# Reshaping an antibody against a YozE SAM-like domain

The starting design is an antibody Fv, with heavy (HC) and light (LC) variable domains, set against a helical face of a YozE SAM-like domain-containing protein from Vagococcus.

Target sequence: MRNKSFHQFVQTKRNPKATDALATLAEEICQDSQFPRFSTEYNEISRYLEDSVNYVQSMDHFDVLWQQYEENT

Starting design: VH: QVQLVQSGAEVKKPGSSVKVSCKASGGSFRRDLISWVRQAPGQGLEWMGGIFLVLDTTNYAQKFQGRVTITADESTSTAYMELSSLRSEDTAVYYCARDQLEPGKKFVIIVWGQGTMVTVSS VL: QSVLTQPPSVSGAPGQRVTISCTGGNSNIGAGNSIHWYQQLPGAAPKLLIYGNDKRPSGVPDRFSGSQSGTSASLAITGLQADDEADYYCQSEDIIKVKWFFGGGTQLTVL

In silico complex, binder last:
């Protein structure tokens, strides 16, 4: 049963000292007050990140985070 | 389908270097995590390092740090592993393997190359 | 030193069930890294049996199953067949850090 949203999952992966692209994206997601915090749906979050924010360097980075989310739920 | 084809067997002298290639076909090479794994005769699998172009990341097992170099060429969909300062203990079959980045799919495929035998002898 | 510990050997009779353990720690299995299982027949490259702790690729029979709990993972093989005689490896994968660890391998003998 998936009871953790993607946003909640990303919060467990925060590393504010790291400067790599994934850590940077994770931190931006956690600080984004408009992020869909309850979503478990790839397409909803993908569209939000493509259309509504300016902090994503590459959607491939999101896809890596998403794959880890899928494997842990 | 997705395949990994490795370069042919090599016989090397101690102190030299070897560079093994791994050509991927099918799928999107940039989205693959490519790992290099070796297996000495009668021994287990030993991870050497890997490269993931999506993350601009190359990582090495500490045992091989300083002797191994892993690179990739997107234009030819080919990964390379170079091991320097060869010793007889480096005699092994060297494999490449890929883990495909396919979020939202219900399945994952990890594919291995056929292996490249490297023999180090005088 | 292997971060993932497997028994060096297990055995079973045809038709029986065997399990192969893979014990790690908080930095791999306990950190939520995926565990994969591979079968290696003599003279062959490893073949994926189980990915993501408990998922089977197409073509792998359902008598192979995987599970994970805490810092340990397990491969179960039911209905044991002579052709199952092989070496079996567990592997942790951290796709973010681009880091793999293998267990030491388990030799399965079918008696």
């Amino acid at each position: 049963m998936r009871n953790k949203s993607f946003h909640q999952f990303v919060q467990t992966k925060r590393n504010p000292k790291a400067t790599d692209a994934l850590a940077t994206l994770a931190e931006e997601i956690c600080q984004d007050s408009q992020f869909p915090r309850f979503s478990t749906e790839y397409n909803e979050i993908s569209r939000y990140l493509e259309d509504s924010v300016n902090y994503v360097q590459s959607m491939d980075h999101f896809d890596v985070l998403w794959q880890q989310y899928e494997e842990n739920t | 389908q997705v395949q990994l084809v490795q370069s042919g067997a090599e016989v090397k002298k101690p102190g030299s270097s070897v560079k093994v290639s791994c050509k991927a076909s099918g799928g999107s090479f940039r989205r693959d995590l490519i790992s290099w794994v070796r297996q000495a005769p009668g021994q287990g699998l030993e991870w050497m390092g890997g490269i993931f172009l999506v993350l601009d990341t190359t990582n090495y097992a500490q045992k091989f740090q300083g002797r191994v170099t892993i690179t990739a060429d997107e234009s030819t969909s080919t990964a390379y592993m170079e091991l320097s300062s060869l010793r007889s203990e480096d005699t092994a079959v060297y494999y490449c393997a890929r883990d495909q980045l396919e979020p939202g799919k219900k399945f994952v495929i990890i594919v291995w190359g056929q292996g490249t035998m490297v023999t180090v002898s005088s | 030193q292997s971060v993932l510990t497997q028994p060096p050997s297990v055995s079973g009779a045809p038709g029986q069930r065997v399990t192969i353990s893979c014990t790690g720690g908080n930095s791999n299995i306990g950190a939520g890294n995926s565990i994969h299982w591979y079968q290696q027949l003599p003279g062959a490259a490893p073949k994926l049996l189980i990915y993501g702790n408990d998922k089977r690729p197409s073509g792998v029979p359902d008598r192979f199953s995987g599970s994970q709990s805490g810092t340990s993972a397990s491969l179960a093989i039911t209905g044991l067949q002579a052709d199952d005689e092989a070496d079996y490896y567990c592997q942790s994968e951290d796709i973010i850090k681009v880091k793999w660890f293998f267990g030491g391998g388990t030799q399965l003998t079918v008696l």

Numbering runs sequentially along each chain, and residues without an HC or LC prefix belong to the target. Every structure and outcome here is a computed prediction, with no lab measurement behind it.

In CDR-H1, HC Arg31 forms salt bridges with Asp60 and Asp63. From CDR-H2, HC Phe52, HC Val54 and HC Leu55 cover Asp60, Val64 and Leu22. CDR-H3 lies along Asp63 to Glu70, while CDR-L3 brings LC Ile95 to Gln67 and LC Ile96 to Leu22 and Gln68.

Each design is compared with the reference, the best design so far, and its mutations are kept only if it improves on that.

## LC Gly32Leu

LC Gly32, in CDR-L1, only grazes Asn72. Relative to the reference, leucine makes the predicted interaction neither stronger nor weaker. It rests against Lys13 and makes a backbone hydrogen bond to Gln68, while LC Ser34 and LC Lys55 also gain contacts. Extra contact evidently need not mean a better design.

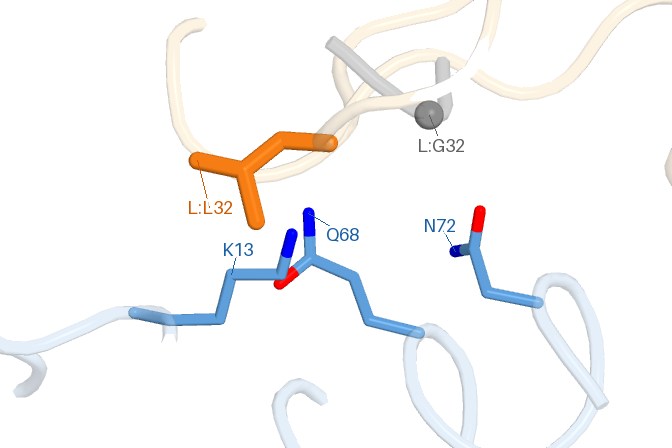
LC Gly32Leu near Lys13, Gln68 and Asn72, with the old residue gray, the new one orange and target residues blue. Each close-up shows one of several predicted models, with close polar atoms joined by dashes; the text counts only contacts that most of the models share.

## HC Leu101Tyr

HC Leu101, in CDR-H3, nestles against Asp63, Val64 and Gln67. The tyrosine form is predicted to grip the target less tightly. The complex has no reliable pose, but a rigid ring may be too bulky for this spot.

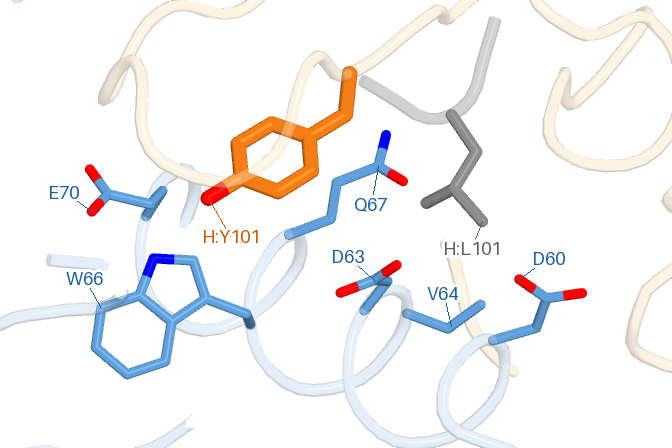
HC Leu101Tyr with Asp63, Val64 and Gln67.

## HC Val54Asn

HC Val54 leans on Asp60 from CDR-H2. As far as predicted binding goes, asparagine is detrimental. The binder's placement becomes uncertain; perhaps a compact nonpolar group fits here better than an amide that must shed water.

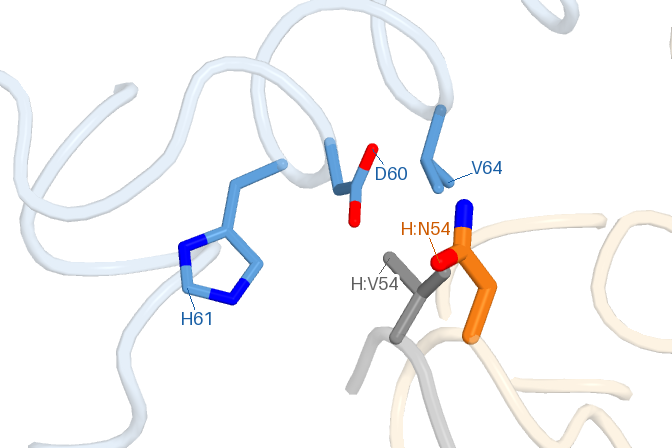
HC Val54Asn with Asp60, His61 and Val64.

## HC Leu33Pro and HC Glu102Phe

HC Leu33, in CDR-H1, has no lasting target contact, while HC Glu102 hydrogen-bonds to Gln67 through the backbone. With proline and phenylalanine in their places, the modelled hold loosens. No dependable pose emerges, and either mutation could be distorting its loop.

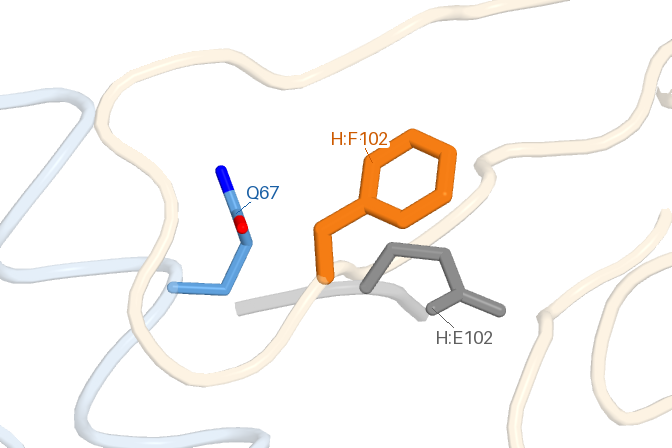
HC Glu102Phe beside Gln67.

## HC Leu55Gln and HC Leu101Phe

Both leucines touch Val64, and HC Leu55 also reaches Leu22. Together, these mutations make the predicted interaction much weaker. The binding geometry is unresolved. Polarity against a greasy patch and another ring at HC 101 are both plausible causes.

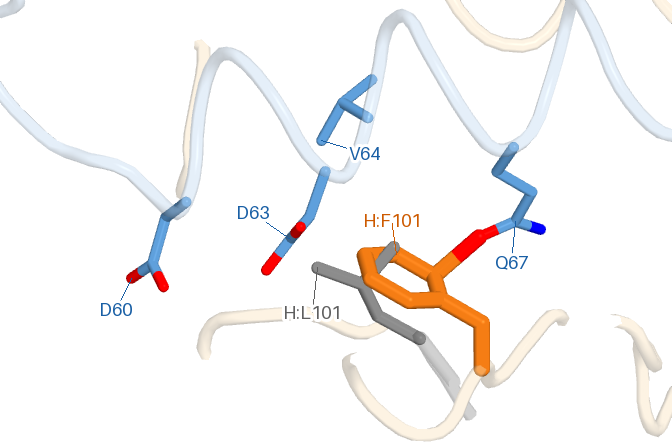
HC Leu101Phe with Asp63, Val64 and Gln67.

## HC Leu101Asn and LC Ile95Asn

HC Leu101 and LC Ile95 each press against Gln67. The double asparagine form is expected to grip far less tightly. It has no trustworthy pose, possibly because shorter polar side chains no longer enclose the glutamine, though the two effects cannot be separated.

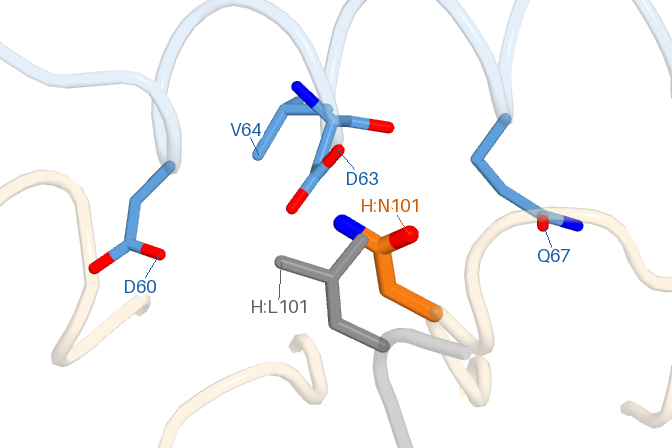
HC Leu101Asn with Asp63, Val64 and Gln67.

## HC Asp99Glu

HC Asp99, near the base of CDR-H3, just brushes Gln67. For predicted binding, lengthening it to glutamate is highly beneficial, and this design becomes the reference.

The new carboxylate sits near Glu71, a like charge, which hardly explains the gain. Elsewhere, HC Lys106 makes a backbone hydrogen bond to Glu70, LC Lys55 bonds to the backbone of Glu71, and LC Ile96 reaches Leu65. The benefit may come indirectly, from how the loops settle.

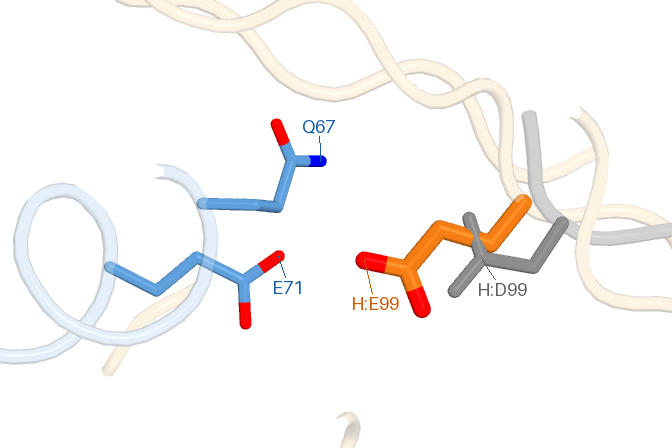
HC Asp99Glu with Gln67 and Glu71.

## HC Glu99Thr and LC Ile96Tyr

HC Glu99 lies near Glu71, and LC Ile96 touches Leu22, Leu65 and Gln68. With these mutations, the computed hold loosens sharply.

The threonine makes no consistent contact. The tyrosine hydrogen-bonds to Asp20 and the Ala23 backbone but leaves Leu65, while the HC Lys106 bond and the LC Ile95 contact with Gln67 disappear. The new bonds apparently cannot offset those losses, which either mutation might cause.

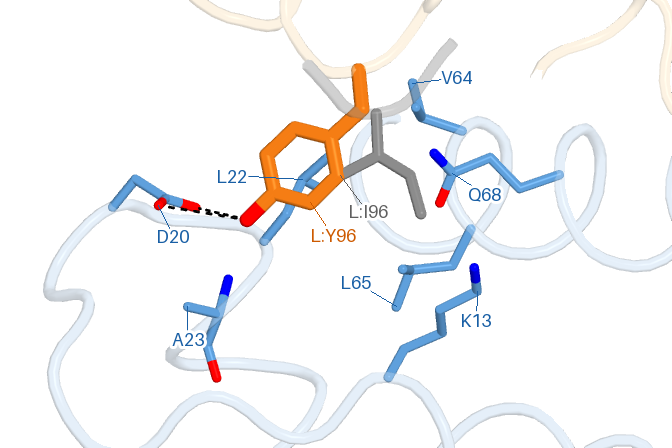
LC Ile96Tyr with Asp20, Leu22, Ala23, Leu65 and Gln68.

## HC Leu55Ile and LC Ile96Leu

HC Leu55 and LC Ile96 share Leu22, with the former also on Val64 and the latter on Leu65 and Gln68. Exchanging these isomers makes the predicted interaction stronger, and both are carried forward.

HC Ile55 keeps the same partners, while LC Leu96 adds Lys13 and Val64. Shifting the side-chain branch points may fill the hydrophobic patch better, although neither mutation is tested alone.

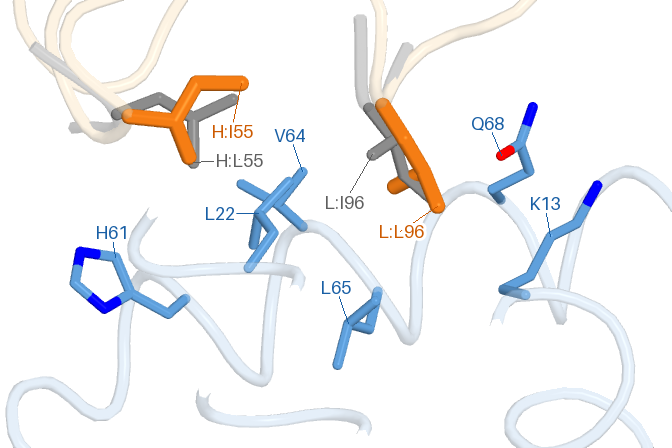
LC Ile96Leu and HC Leu55Ile around Lys13, Leu22, Val64 and Leu65.

## HC Leu101Asn and HC Gly104Ile

HC Leu101 spans Asp63, Val64 and Gln67, and HC Gly104 makes a backbone hydrogen bond to Glu70. The doubly mutated form is predicted to grip much less tightly.

The asparagine retains only Gln67, and the isoleucine skims Tyr42. CDR-H3 loses backbone bonds to Gln67 and Glu70, along with its contact with Trp66. Lost nonpolar surface and a turn deprived of glycine's flexibility could both contribute.

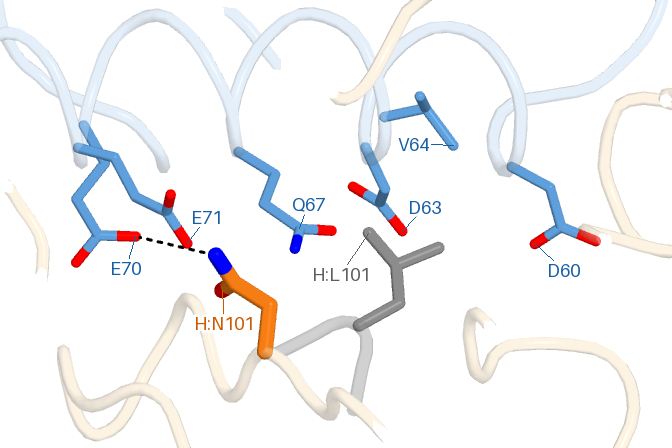
HC Leu101Asn with Asp63, Val64, Gln67 and Glu70.

## HC Pro103Gly

HC Pro103 sits against Tyr42, Asp63 and Trp66. In terms of predicted binding, glycine is neutral. Only glancing contacts remain, and HC Gly104 loses its bond to Glu70, suggesting that neither the ring nor that bond is essential.

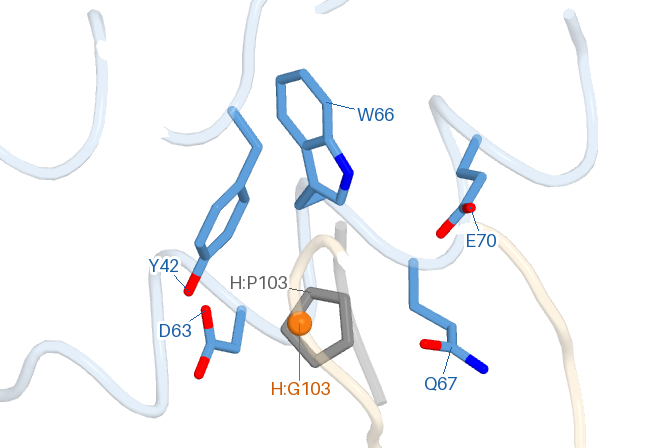
HC Pro103Gly with Tyr42, Asp63, Trp66 and Glu70.

## HC Lys106Arg

HC Lys106, in CDR-H3, has a backbone hydrogen bond to Glu70. With arginine, the modelled hold is essentially unchanged. The new residue only brushes Glu70, so the bond seems dispensable, at least with the positive charge preserved.

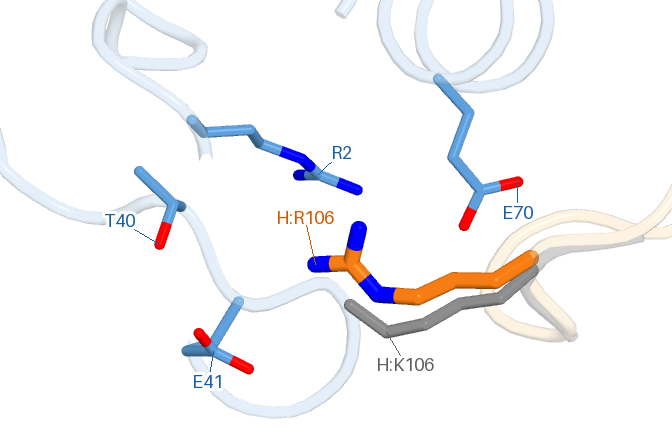
HC Lys106Arg with Thr40, Glu41 and Glu70.

## HC Pro103His and LC Asp94Glu

HC Pro103 meets Tyr42, Asp63 and Trp66, while LC Asp94, in CDR-L3, grazes Gln68. This pair makes the predicted interaction far weaker. No convincing pose remains. Histidine might crowd a site that tolerates glycine, but the longer acid could equally be responsible.

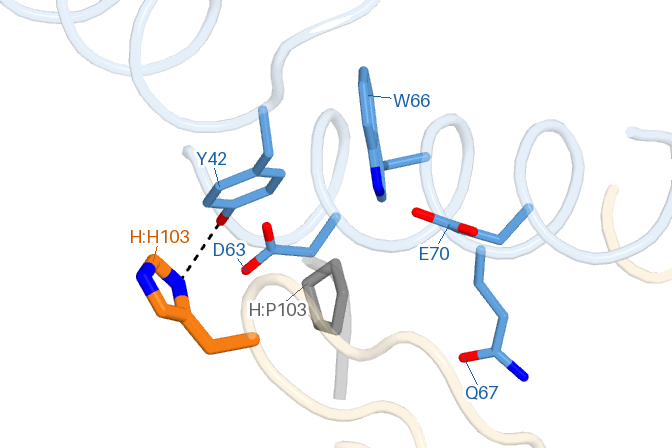
HC Pro103His with Tyr42, Asp63 and Trp66.

## HC Phe107Ile

HC Phe107, in CDR-H3, has no persistent contact with the target. The isoleucine form is expected to grip more tightly and becomes the reference.

It gains a backbone hydrogen bond to Gln67, though LC Lys55 loses its bond to Glu71. The smaller, branched side chain probably acts by adjusting the loop's shape.

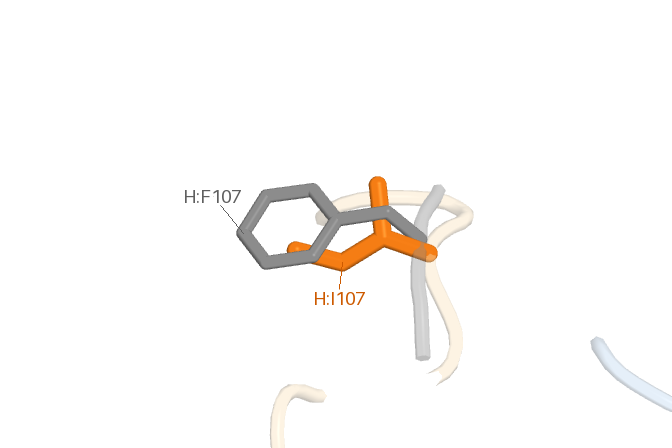
Close-up of HC Phe107Ile, with no target residue near enough to draw.

## HC Pro103Gly on the HC Ile107 background

HC Pro103 still rests against Tyr42, Asp63 and Trp66. Glycine is again neutral for predicted binding. Those contacts fade and the HC Gly104 and HC Ile107 bonds vanish, but HC Glu99 and HC Gln100 now hydrogen-bond to Gln67. The loop seems able to trade one set of bonds for another.

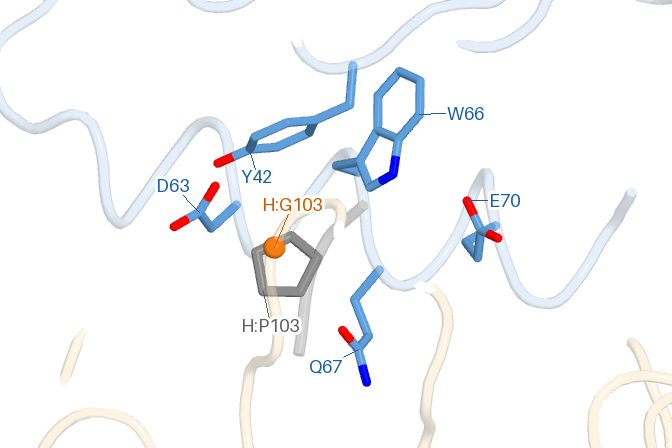
HC Pro103Gly with Tyr42, Trp66, Gln67 and Glu70.

## LC Glu93Ser

LC Glu93, in CDR-L3, places its negative charge near Glu71. With serine, the computed hold stays about the same. The new residue lightly touches Gln68 and Glu71. Any repulsion was perhaps small, or its relief is offset by lost contact.

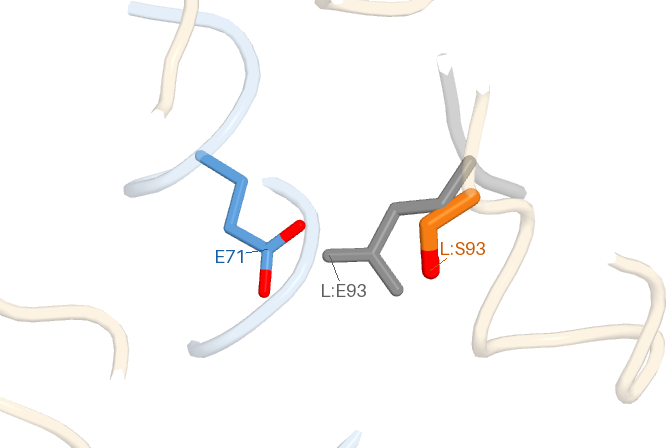
LC Glu93Ser beside Glu71.

## HC Val108Ile and LC Leu96Gly

HC Val108 lies against Glu71, and LC Leu96 sits among Lys13, Leu22, Val64, Leu65 and Gln68. The two mutations make the predicted interaction much weaker.

The isoleucine keeps Glu71, but the glycine scarcely reaches the patch. LC Ile95 and HC Ile107 lose contacts too, although LC Asp94 gains a bond to Gln68. The vacated hydrophobic site is the likelier cause, though it is not isolated here.

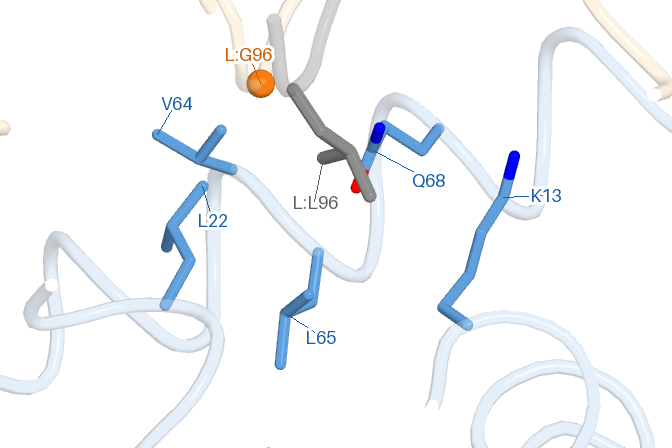
LC Leu96Gly with Lys13, Leu22, Val64, Leu65 and Gln68.

## HC Ile55Lys

HC Ile55 covers Leu22 and Val64. The lysine form is predicted to grip far less tightly. Its pose cannot be established, but burying a charge against nonpolar residues is probably costly, even with Asp60 nearby.

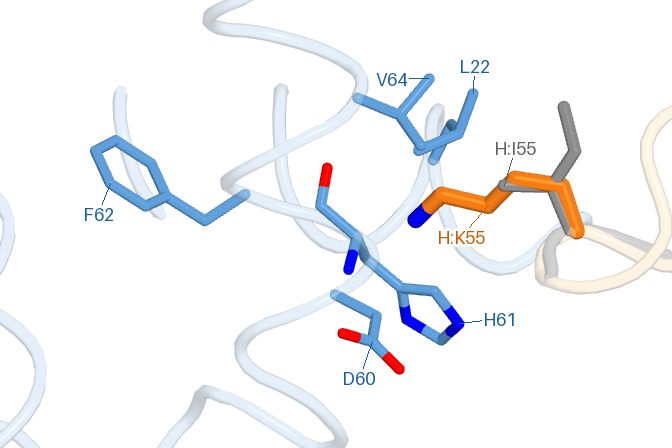
HC Ile55Lys laid onto the reference pose, with Leu22, Asp60 and Val64.

## What this target wants

The best design carries HC Leu55Ile, HC Asp99Glu, HC Phe107Ile and LC Ile96Leu. Its interface is confidently modelled, and its predicted binding is far better than at the start.

Final design: VH: QVQLVQSGAEVKKPGSSVKVSCKASGGSFRRDLISWVRQAPGQGLEWMGGIFLVIDTTNYAQKFQGRVTITADESTSTAYMELSSLRSEDTAVYYCAREQLEPGKKIVIIVWGQGTMVTVSS VL: QSVLTQPPSVSGAPGQRVTISCTGGNSNIGAGNSIHWYQQLPGAAPKLLIYGNDKRPSGVPDRFSGSQSGTSASLAITGLQADDEADYYCQSEDILKVKWFFGGGTQLTVL

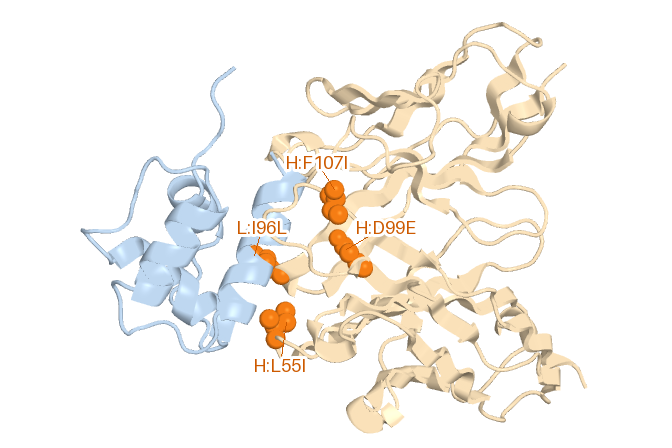
The final complex, with the target pale blue, the binder pale orange and changed side chains as orange spheres.

The predictions favor branched aliphatic side chains over Leu22, Val64 and Leu65, best supplied here by HC Ile55 with LC Leu96. They also favor keeping HC Val54 against Asp60 and HC Leu101 between Asp63, Val64 and Gln67. HC Arg31 supplies salt bridges, and HC Phe52 and LC Ile95 add nonpolar contact, though none is tested alone.

Within CDR-H3, the predictions prefer HC Glu99 and HC Ile107, probably for how they position the loop along Gln67 and Glu70. Glycine at HC 103, arginine at HC 106, leucine at LC 32 and serine at LC 93 are tolerated without gain.

The mutations to avoid are lysine at HC 55, asparagine at HC 54 and tyrosine at HC 101. Paired mutations also caution against glutamine at HC 55, asparagine or phenylalanine at HC 101, and tyrosine or glycine at LC 96. Although this face of the target is rich in acids, the predictions favor a close nonpolar fit at its hydrophobic patch over added polar groups.